Computed effects of side-chain replacements in a helical minibinder against a peptidylprolyl isomerase

A phenylalanine on a strand near the end of the target chain offers an aromatic face to any protein that docks here. Beside it lie a proline-rich loop with an arginine and a tail with several acidic residues, so the site mixes greasy, positive and negative patches. The target is a peptidylprolyl isomerase from Pentapetalae, possibly one domain of it; such enzymes catalyze the cis-trans isomerization of peptide bonds preceding proline. All structures and binding effects described here are outputs of a prediction model, not laboratory measurements.

Target sequence: MKVPMVTTESGLQYKDIKVGRGPSPPVGFQVAANYVAMVPSGQIFDSSLEKGRPYIFRVGADQVVKGLDEGILSMKVGGLRRLYVPGSLAFPKGLTSAPGRPRVAPNSPVVFDVSLEFIPGLESDDE

Starting binder sequence: HLSAKEILNLFLDFMYSKKDKNPKAFRRLKRLFNRFFRKARKNGKDFDDYAQEFYREFLRLKEEIEREERER

In silico complex, binder last:
């Protein structure tokens, strides 16, 4: 079955590889998410998976690129979403990546695979 | 003196180190984490306002878990 592409008003596009069963994050809440961030060639320039723990950030607080801030709001906990982020919603000044990782050119589109792991304080303690 | 961010990172490192090898400990740590976020929201506060109290509770739970692991 082919996963449908969604395009939002901002130009963000995404596919839900897995739809979660948990809640969606309210704006201003912190979330725990894993991600793999790729340049258009598919090479990884950043990933939370290498640290062995999810990344915690506040949704809607400009702590991540605009495309991720928008793209996570309609996710549900347990979901896996591929975000196709246009350059205007990514790194307008580019990004100097870690040694051995590709550079992200200014305004280059990027791809994020994002897994919403949990929302601290909104999930059952026994999950 | 640790910041709220440093405390969160130390806690998450410890919690996720238990995910596969000690899932009971992982769940106990997650419950503590969830409890403090709920506490902050209930009081109209930020997690940062409770970070030092959380850290004390985390260290106590960490010692309990490590003791239990040594006794296995």
């Amino acid at each position: 079955m082919k996963v449908p592409m969604v395009t939002t008003e901002s130009g963000l596009q995404y596919k839900d590889i897995k739809v979660g069963r948990g809640p969606s994050p309210p704006v201003g809440f912190q979330v725990a998410a894993n991600y793999v961030a790729m340049v258009p060639s598919g090479q990884i320039f950043d990933s939370s998976l290498e640290k062995g723990r999810p990344y915690i950030f506040r949704v809607g607080a400009d702590q991540v690129v605009k495309g991720l801030d928008e793209g996570i709001l309609s996710m549900k906990v347990g979901g896996l979403r591929r975000l196709y982020v246009p350059g205007s919603l990514a790194f307008p000044k580019g990004l100097t990546s870690a040694p051995g990782r590709p550079r992200v050119a200014p305004n280059s589109p990027v791809v994020f695979d994002v897994s919403l792991e949990f929302i601290p304080g909104l999930e059952s303690d026994d999950e | 003196h640790l910041s709220a961010k440093e405390i969160l990172n130390l806690f998450l490192d410890f919690m996720y180190s238990k995910k596969d090898k000690n899932p009971k400990a992982f769940r106990r740590l997650k419950r503590l984490f969830n409890r403090f976020f709920r506490k902050a929201r209930k009081n109209g506060k930020d997690f940062d306002d409770y970070a030092q109290e959380f850290y004390r509770e985390f260290l106590r739970l960490k010692e309990e878990i490590e003791r239990e692991e040594r006794e296995r």

The phenylalanine is F118, the arginine R53, and the acidic residues include E123 and D125. The starting 72-residue binder reaches them with two helices. On helix 1, N9, L12, D13 and Y16 face the loop around R53, while M15 meets F118. On helix 2, K30, F33, N34, F37, R38 and R41 line the strand and tail. D46, in a loop, pairs with R58. Each variant is compared with the parent, the best design so far.

One variant combines Y to L at position 16 with R to K at position 31. In the parent, Y16 lies against R53 and P54, and R31 against D125. Predicted affinity is lower, and the parent stays. L16 only grazes G52 and P54, while K31 keeps its contact with D125. N9 also loses its hydrogen bond to R53. Leucine lacks tyrosine's ring and hydroxyl, which may explain the weaker contact.

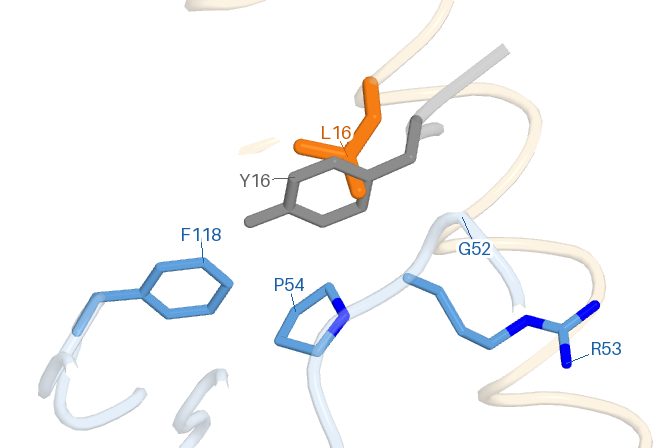
Close-up of Y to L at position 16, with the old side chain gray, the new one orange and target residues G52, R53, P54 and F118 blue. Dashes in these pictures mark polar contacts in a single prediction; the text counts only contacts that most of the models share.

The replacements D to K at position 13 and N to D at position 22 come together. D13 forms a salt bridge with R53; N22, in a loop, has no steady target contact. The pair is computed to be favorable, and this variant becomes the parent. K13 makes only slight contact with K51, G52 and R53, and D22 touches nothing steadily. Elsewhere, Y16 moves from R53 to F118 and K19 gains a salt bridge with E117. Losing a salt bridge would not be expected to help, so the contacts at position 13 do not explain the gain.

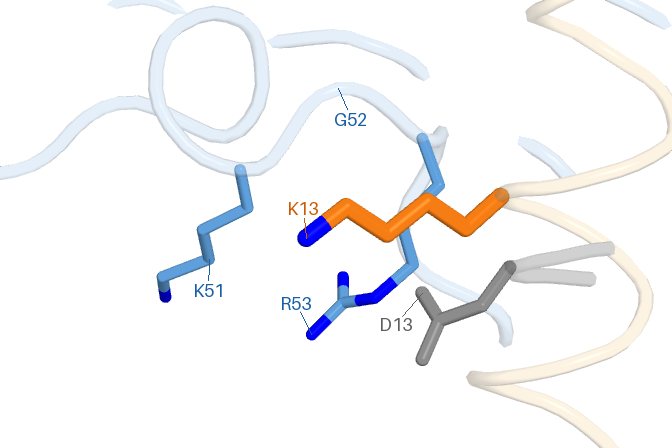
Close-up of D to K at position 13, with target residues K51, G52 and R53.

On helix 2, K to R at position 30 is paired with R to M at position 38. K30 rests on F118 and R38 on G121. The variant scores below the parent in predicted binding, and the parent is kept. Both new side chains hold those contacts, but R31 loses D125 and N34 loses its packing on G121. Methionine removes a positive charge near an acidic tail, a possible cost.

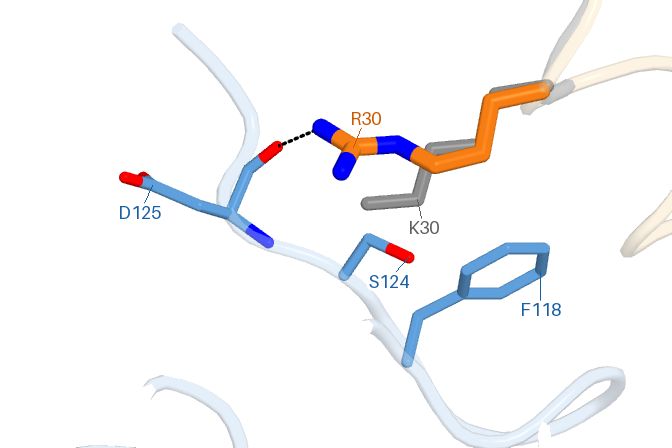
Close-up of K to R at position 30, with target residues F118, S124 and D125.

Another variant carries K to L at position 13 and R to N at position 41. K13 lightly touches K51, G52 and R53; R41 lies on F29 and hydrogen-bonds to the backbone of P120. The pair is predicted to destabilize the complex strongly, and the parent stands. L13 settles more firmly on G52 and R53, yet N41 merely grazes F29 and loses its hydrogen bond. Asparagine's shorter, uncharged side chain probably cannot replace arginine's reach.

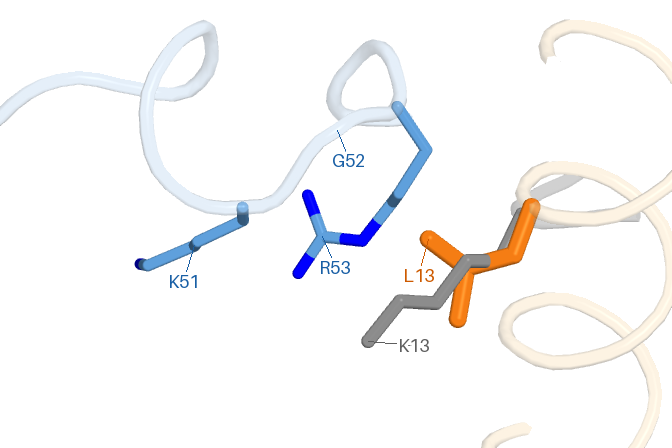
Close-up of K to L at position 13, with target residues K51, G52 and R53.

The replacements F to L at position 37 and R to Q at position 41 fall on neighboring turns of helix 2. F37 covers Q30 and P120, and R41 holds F29 and the backbone of P120. Predicted affinity is far lower, and the parent is retained. The model gives no trustworthy placement for the new side chains, so contacts cannot account for the result. The loss of an aromatic ring at position 37 is one plausible factor.

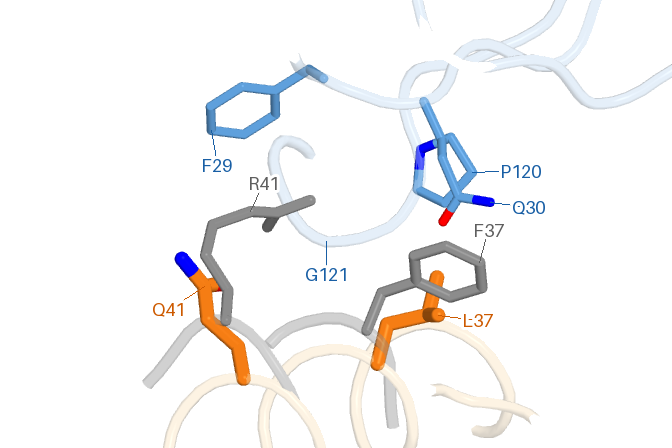
Close-up of F to L at position 37 and R to Q at position 41, with target residues F29, Q30, P120 and G121.

Helix 1 takes N to Y at position 9 and L to V at position 12. N9 packs against R53 and hydrogen-bonds to it, and L12 covers R53 and I56. This variant scores far below the parent in predicted binding, so the parent carries on. Y9 still lies on R53 but without the hydrogen bond; V12 touches P54 and I56 but no longer R53. K13 gains R53, while Y16 loses F118. Valine is smaller than leucine, which may leave this greasy patch less well covered.

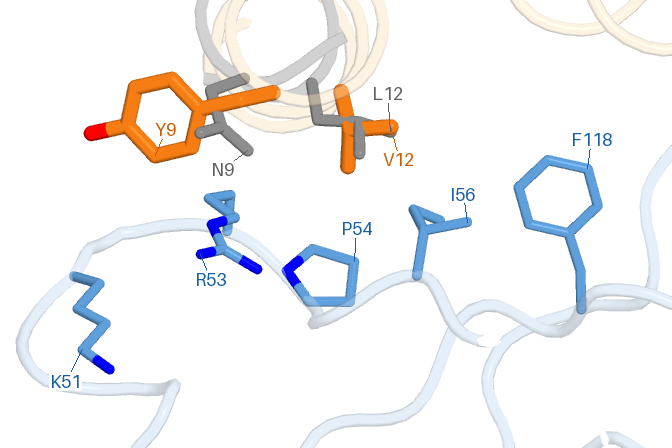
Close-up of N to Y at position 9 and L to V at position 12, with target residues K51, R53, P54, I56 and F118.

Position 16 is again changed from Y to L, now with K to Y at position 30. Y16 sits on P54 and F118, and K30 on F118. The pair is computed to be unfavorable, and the parent is unchanged. L16 keeps both contacts, and Y30 stays on F118 while adding a hydrogen bond to E123. However, K19 loses its salt bridge with E117, and N34 its packing on G121. Replacing lysine with tyrosine also removes a positive charge near the acidic tail, which may offset the new bond.

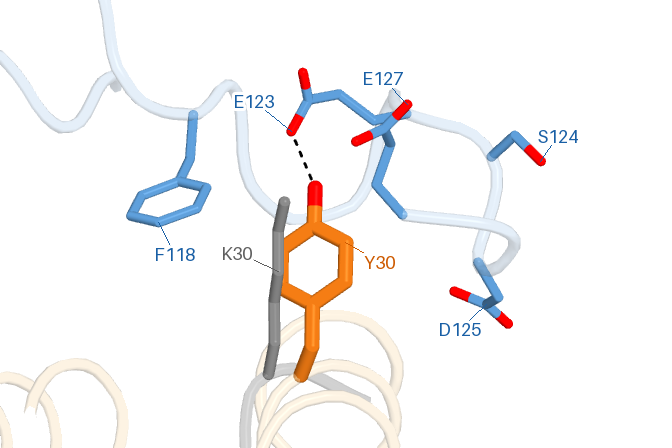
Close-up of K to Y at position 30, with target residues F118, E123, S124, D125 and E127.

Two aromatic replacements follow on helix 2: K to F at position 30 and F to Y at position 37. The old residues touch F118, and Q30 and P120, respectively. Predicted affinity is much lower, and the parent stays in place. The binder shifts to a different pose, with F30 against L49, L80 and S115, and Y37 against P54 and F118. A greasy ring at position 30 may favor that other surface, but the shift prevents a clean reading of either replacement.

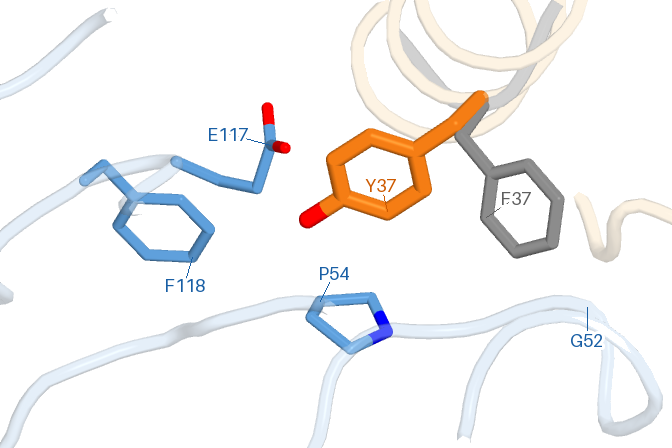
Close-up of F to Y at position 37, with the old binder laid onto the new pose and target residues G52, P54, E117 and F118.

F to Y at position 37 also appears with R to F at position 41. F37 covers Q30 and P120; R41 packs on F29 and bonds to the backbone of P120. The variant is predicted to destabilize the complex by a wide margin, leaving the parent as it was. Y37 keeps its neighbors and adds a hydrogen bond to Q30, but F41 has no steady target contact. Phenylalanine cannot supply arginine's charge or side-chain hydrogen bond, a likely source of the loss.

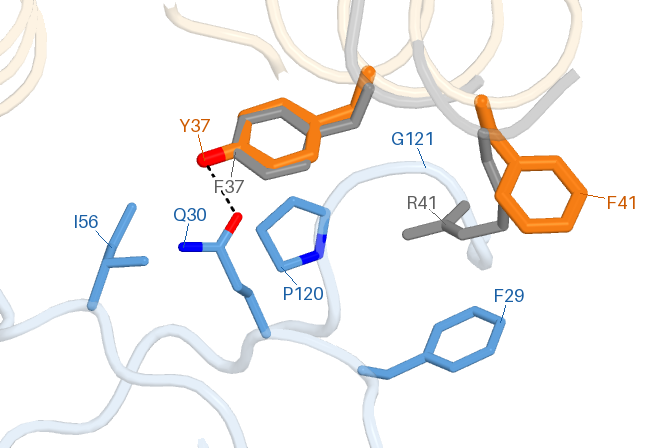
Close-up of F to Y at position 37 and R to F at position 41, with target residues F29, Q30, I56, P120 and G121.

R to F at position 41 is then joined by R to K at position 38. R38 rests on G121, and R41 has the same contacts with F29 and P120 as before. This variant scores below the parent in predicted binding and is not carried forward. K38 remains on G121 and K13 gains R53, while F41 scarcely meets F29. The missing polar contact at position 41 again offers a reasonable explanation.

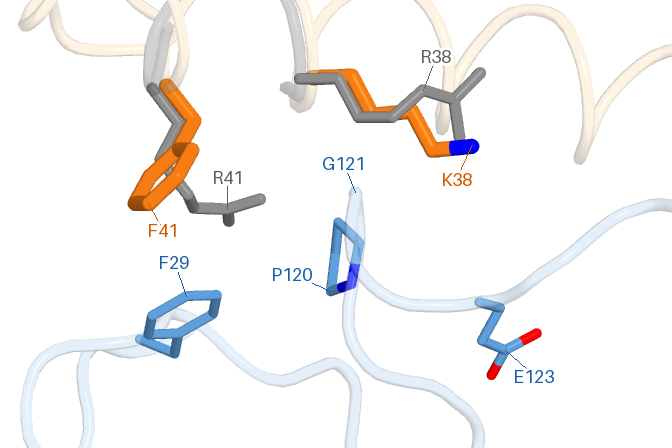
Close-up of R to K at position 38 and R to F at position 41, with target residues F29, P120, G121 and E123.

The next pair is F to L at position 37 and R to N at position 38. F37 spans Q30 and P120, and R38 lies on G121. Computed binding is far less favorable, and the parent holds. Neither new side chain is placed reliably, so the contacts offer no explanation. Both the lost ring and the lost charge could matter.

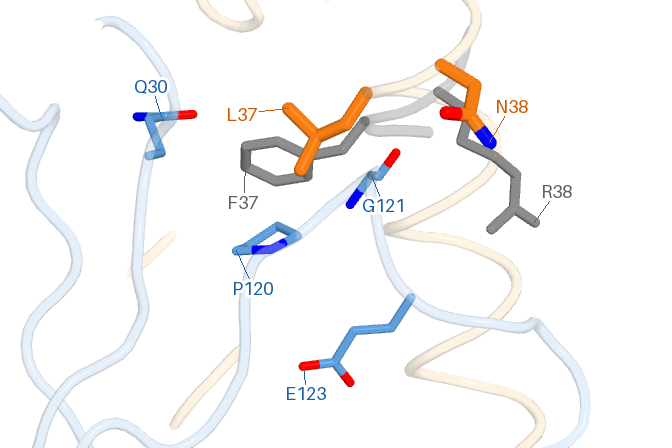
Close-up of F to L at position 37 and R to N at position 38, with target residues Q30, P120, G121 and E123.

F to L at position 37 also occurs with R to I at position 41. The parent residues again hold Q30 and P120, and F29 and the backbone of P120. Predicted affinity drops greatly, and the parent remains. Once more, no reliable placement emerges. L37 is common to three such results with different partners, which points toward a need for an aromatic ring, though L37 is never tested alone.

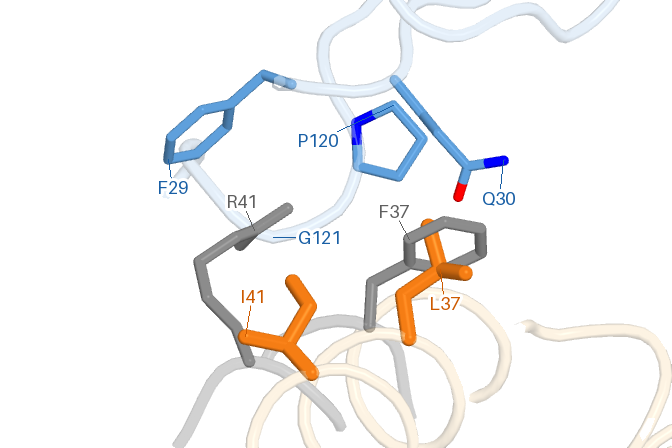
Close-up of F to L at position 37 and R to I at position 41, with target residues F29, Q30, P120 and G121.

Two lysines change in the variant with K to Q at position 13 and K to V at position 30. K13 brushes K51, G52 and R53, and K30 packs on F118. The pair is computed to be strongly unfavorable, and the parent is kept. Q13 grazes only K51, V30 leaves F118 for a faint touch on E127, and L12 loses R53. Valine is shorter and uncharged, which may explain the lost cover over F118.

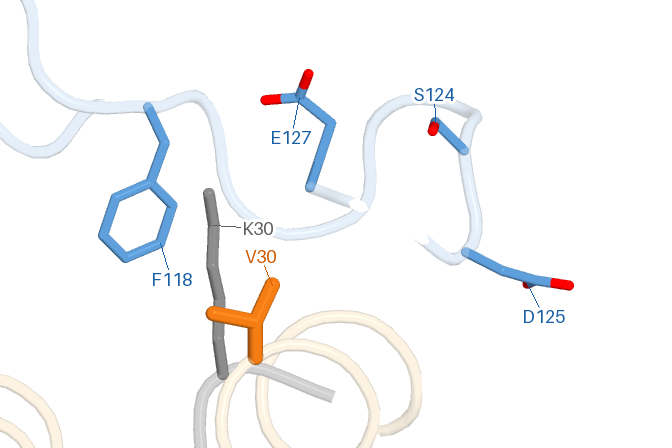
Close-up of K to V at position 30, with target residues F118, S124, D125 and E127.

F to Y at position 37 is now paired with K to R at position 42. F37 packs on Q30 and P120, while K42 has no steady target contact. This variant scores above the parent in predicted binding and replaces it. Y37 keeps both neighbors and gains a hydrogen bond to Q30; R42 still touches nothing steadily. L8 gains I56 and Y16 bonds to E117, although R31 loses D125 and R41 its bond to the P120 backbone. Tyrosine's ring plus hydroxyl suits a site with both proline and glutamine, a likely but not isolated cause.

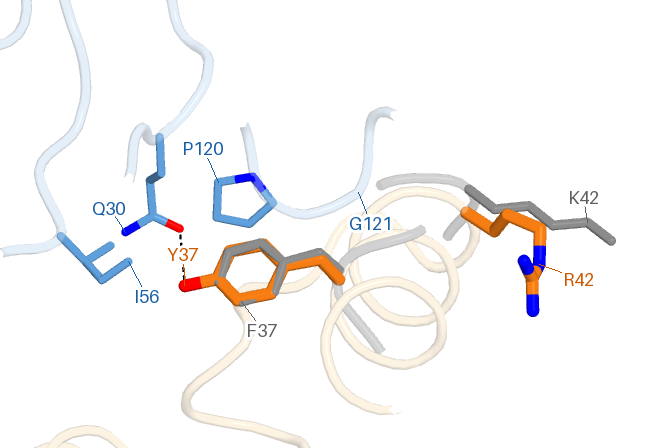
Close-up of F to Y at position 37 and K to R at position 42, with target residues Q30, I56, P120 and G121.

Another variant pairs K to R at position 5 with F to L at position 33. K5, near the start of helix 1, has no steady target contact; F33 covers I56, F118 and P120. The pair is predicted to stabilize the complex greatly, and it becomes the parent. R5 packs on Y55 and hydrogen-bonds to the backbone of I56. L33 keeps only F118, while K13 gains R53. The new polar contact at position 5 may outweigh the smaller greasy contact at position 33, but the two effects are not separated.

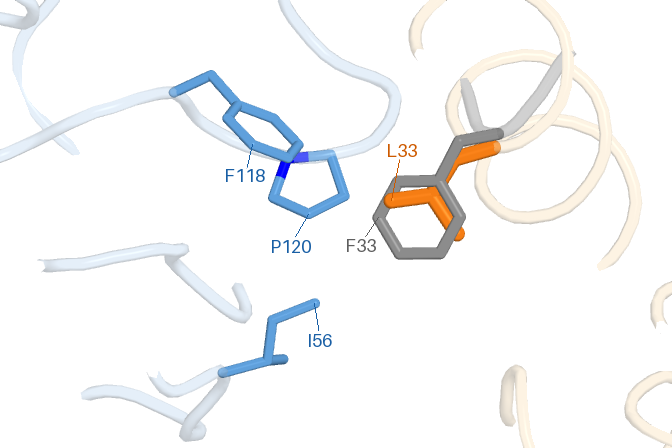
Close-up of F to L at position 33, with target residues I56, F118 and P120.

Y to N at position 37 comes with D to E at position 46. Y37 packs on Q30 and P120 and bonds to Q30; D46 pairs with R58. Predicted affinity is far lower, so the parent stays. N37 keeps its bond to Q30 and its contact with P120, and E46 keeps the salt bridge. But N9 loses its packing on R53, L12 loses P54, and Y16 loses its bond to E117. Asparagine lacks an aromatic ring, which probably weakens this part of the interface.

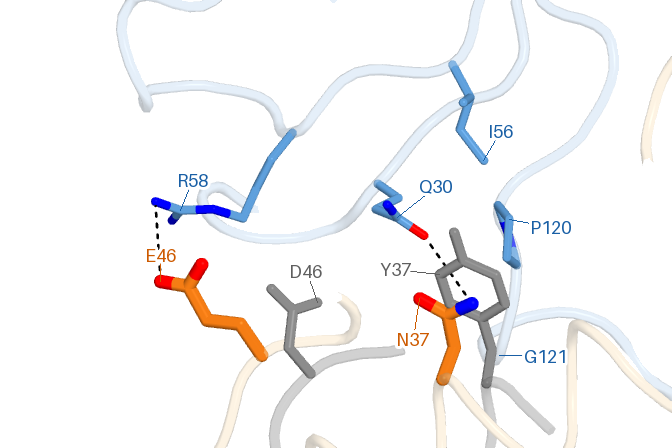
Close-up of Y to N at position 37 and D to E at position 46, with target residues Q30, I56, R58, P120 and G121.

Larger rings enter with L to F at position 12 and Y to W at position 37. L12 touches R53, P54, I56 and F118; Y37 packs on Q30 and P120 and bonds to Q30. The variant scores far below the parent in predicted binding and is set aside. F12 loses R53, while W37 keeps its contacts and adds I56. L8 loses I56 and Y16 its packing on E117. The added bulk may disturb these neighbors.

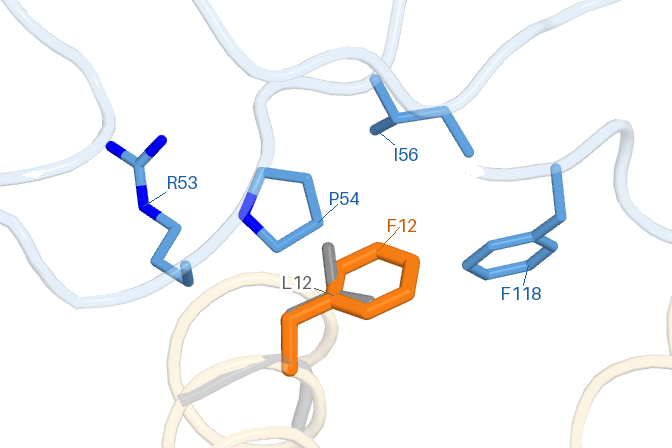
Close-up of L to F at position 12, with target residues R53, P54, I56 and F118.

The best design overall is therefore the variant that brings in R5 and L33, which also carries K13, D22, Y37 and R42. Its predicted affinity is far higher than that of the starting binder.

Best binder sequence: HLSAREILNLFLKFMYSKKDKDPKAFRRLKRLLNRFYRKARRNGKDFDDYAQEFYREFLRLKEEIEREERER

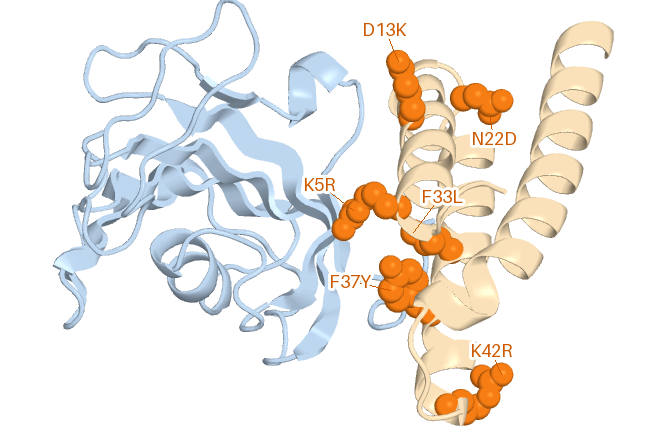
The whole complex, with the target pale blue, the binder pale orange and the side chains that differ from the starting design shown as orange spheres.

For this target, the predictions favor a binder whose two helices combine greasy contacts with well-placed polar ones. Position 37 gives the clearest pattern: an aromatic side chain that can also hydrogen-bond to Q30. Tyrosine appears in the best design, whereas leucine, asparagine and tryptophan all accompany large predicted losses. Tyrosine does not rescue every combination, however. Position 41 favors arginine, which in the best design packs on F29 and bonds to the backbone of G121; all four other residues tried there, polar or greasy, accompany losses.

On helix 1, the predictions favor leucine at position 12 over smaller valine or larger phenylalanine, and tyrosine at position 16, near P54, E117 and F118, over leucine. Asparagine at position 9 can hydrogen-bond to R53, and arginine at position 5 can reach Y55 and the backbone of I56. Lysine at position 13 is preferred in the combinations tried, for reasons the contacts leave unclear. On helix 2, lysine at position 30 covers F118 better than valine does, and no replacement there accompanies a gain. Leucine at position 33 is acceptable beside R5, and arginine at position 38 is worth keeping near G121. Most of these replacements are tested in pairs, so their separate effects remain uncertain. The choices to avoid are loss of the ring at position 37, loss of arginine at position 41, and changes in bulk at position 12.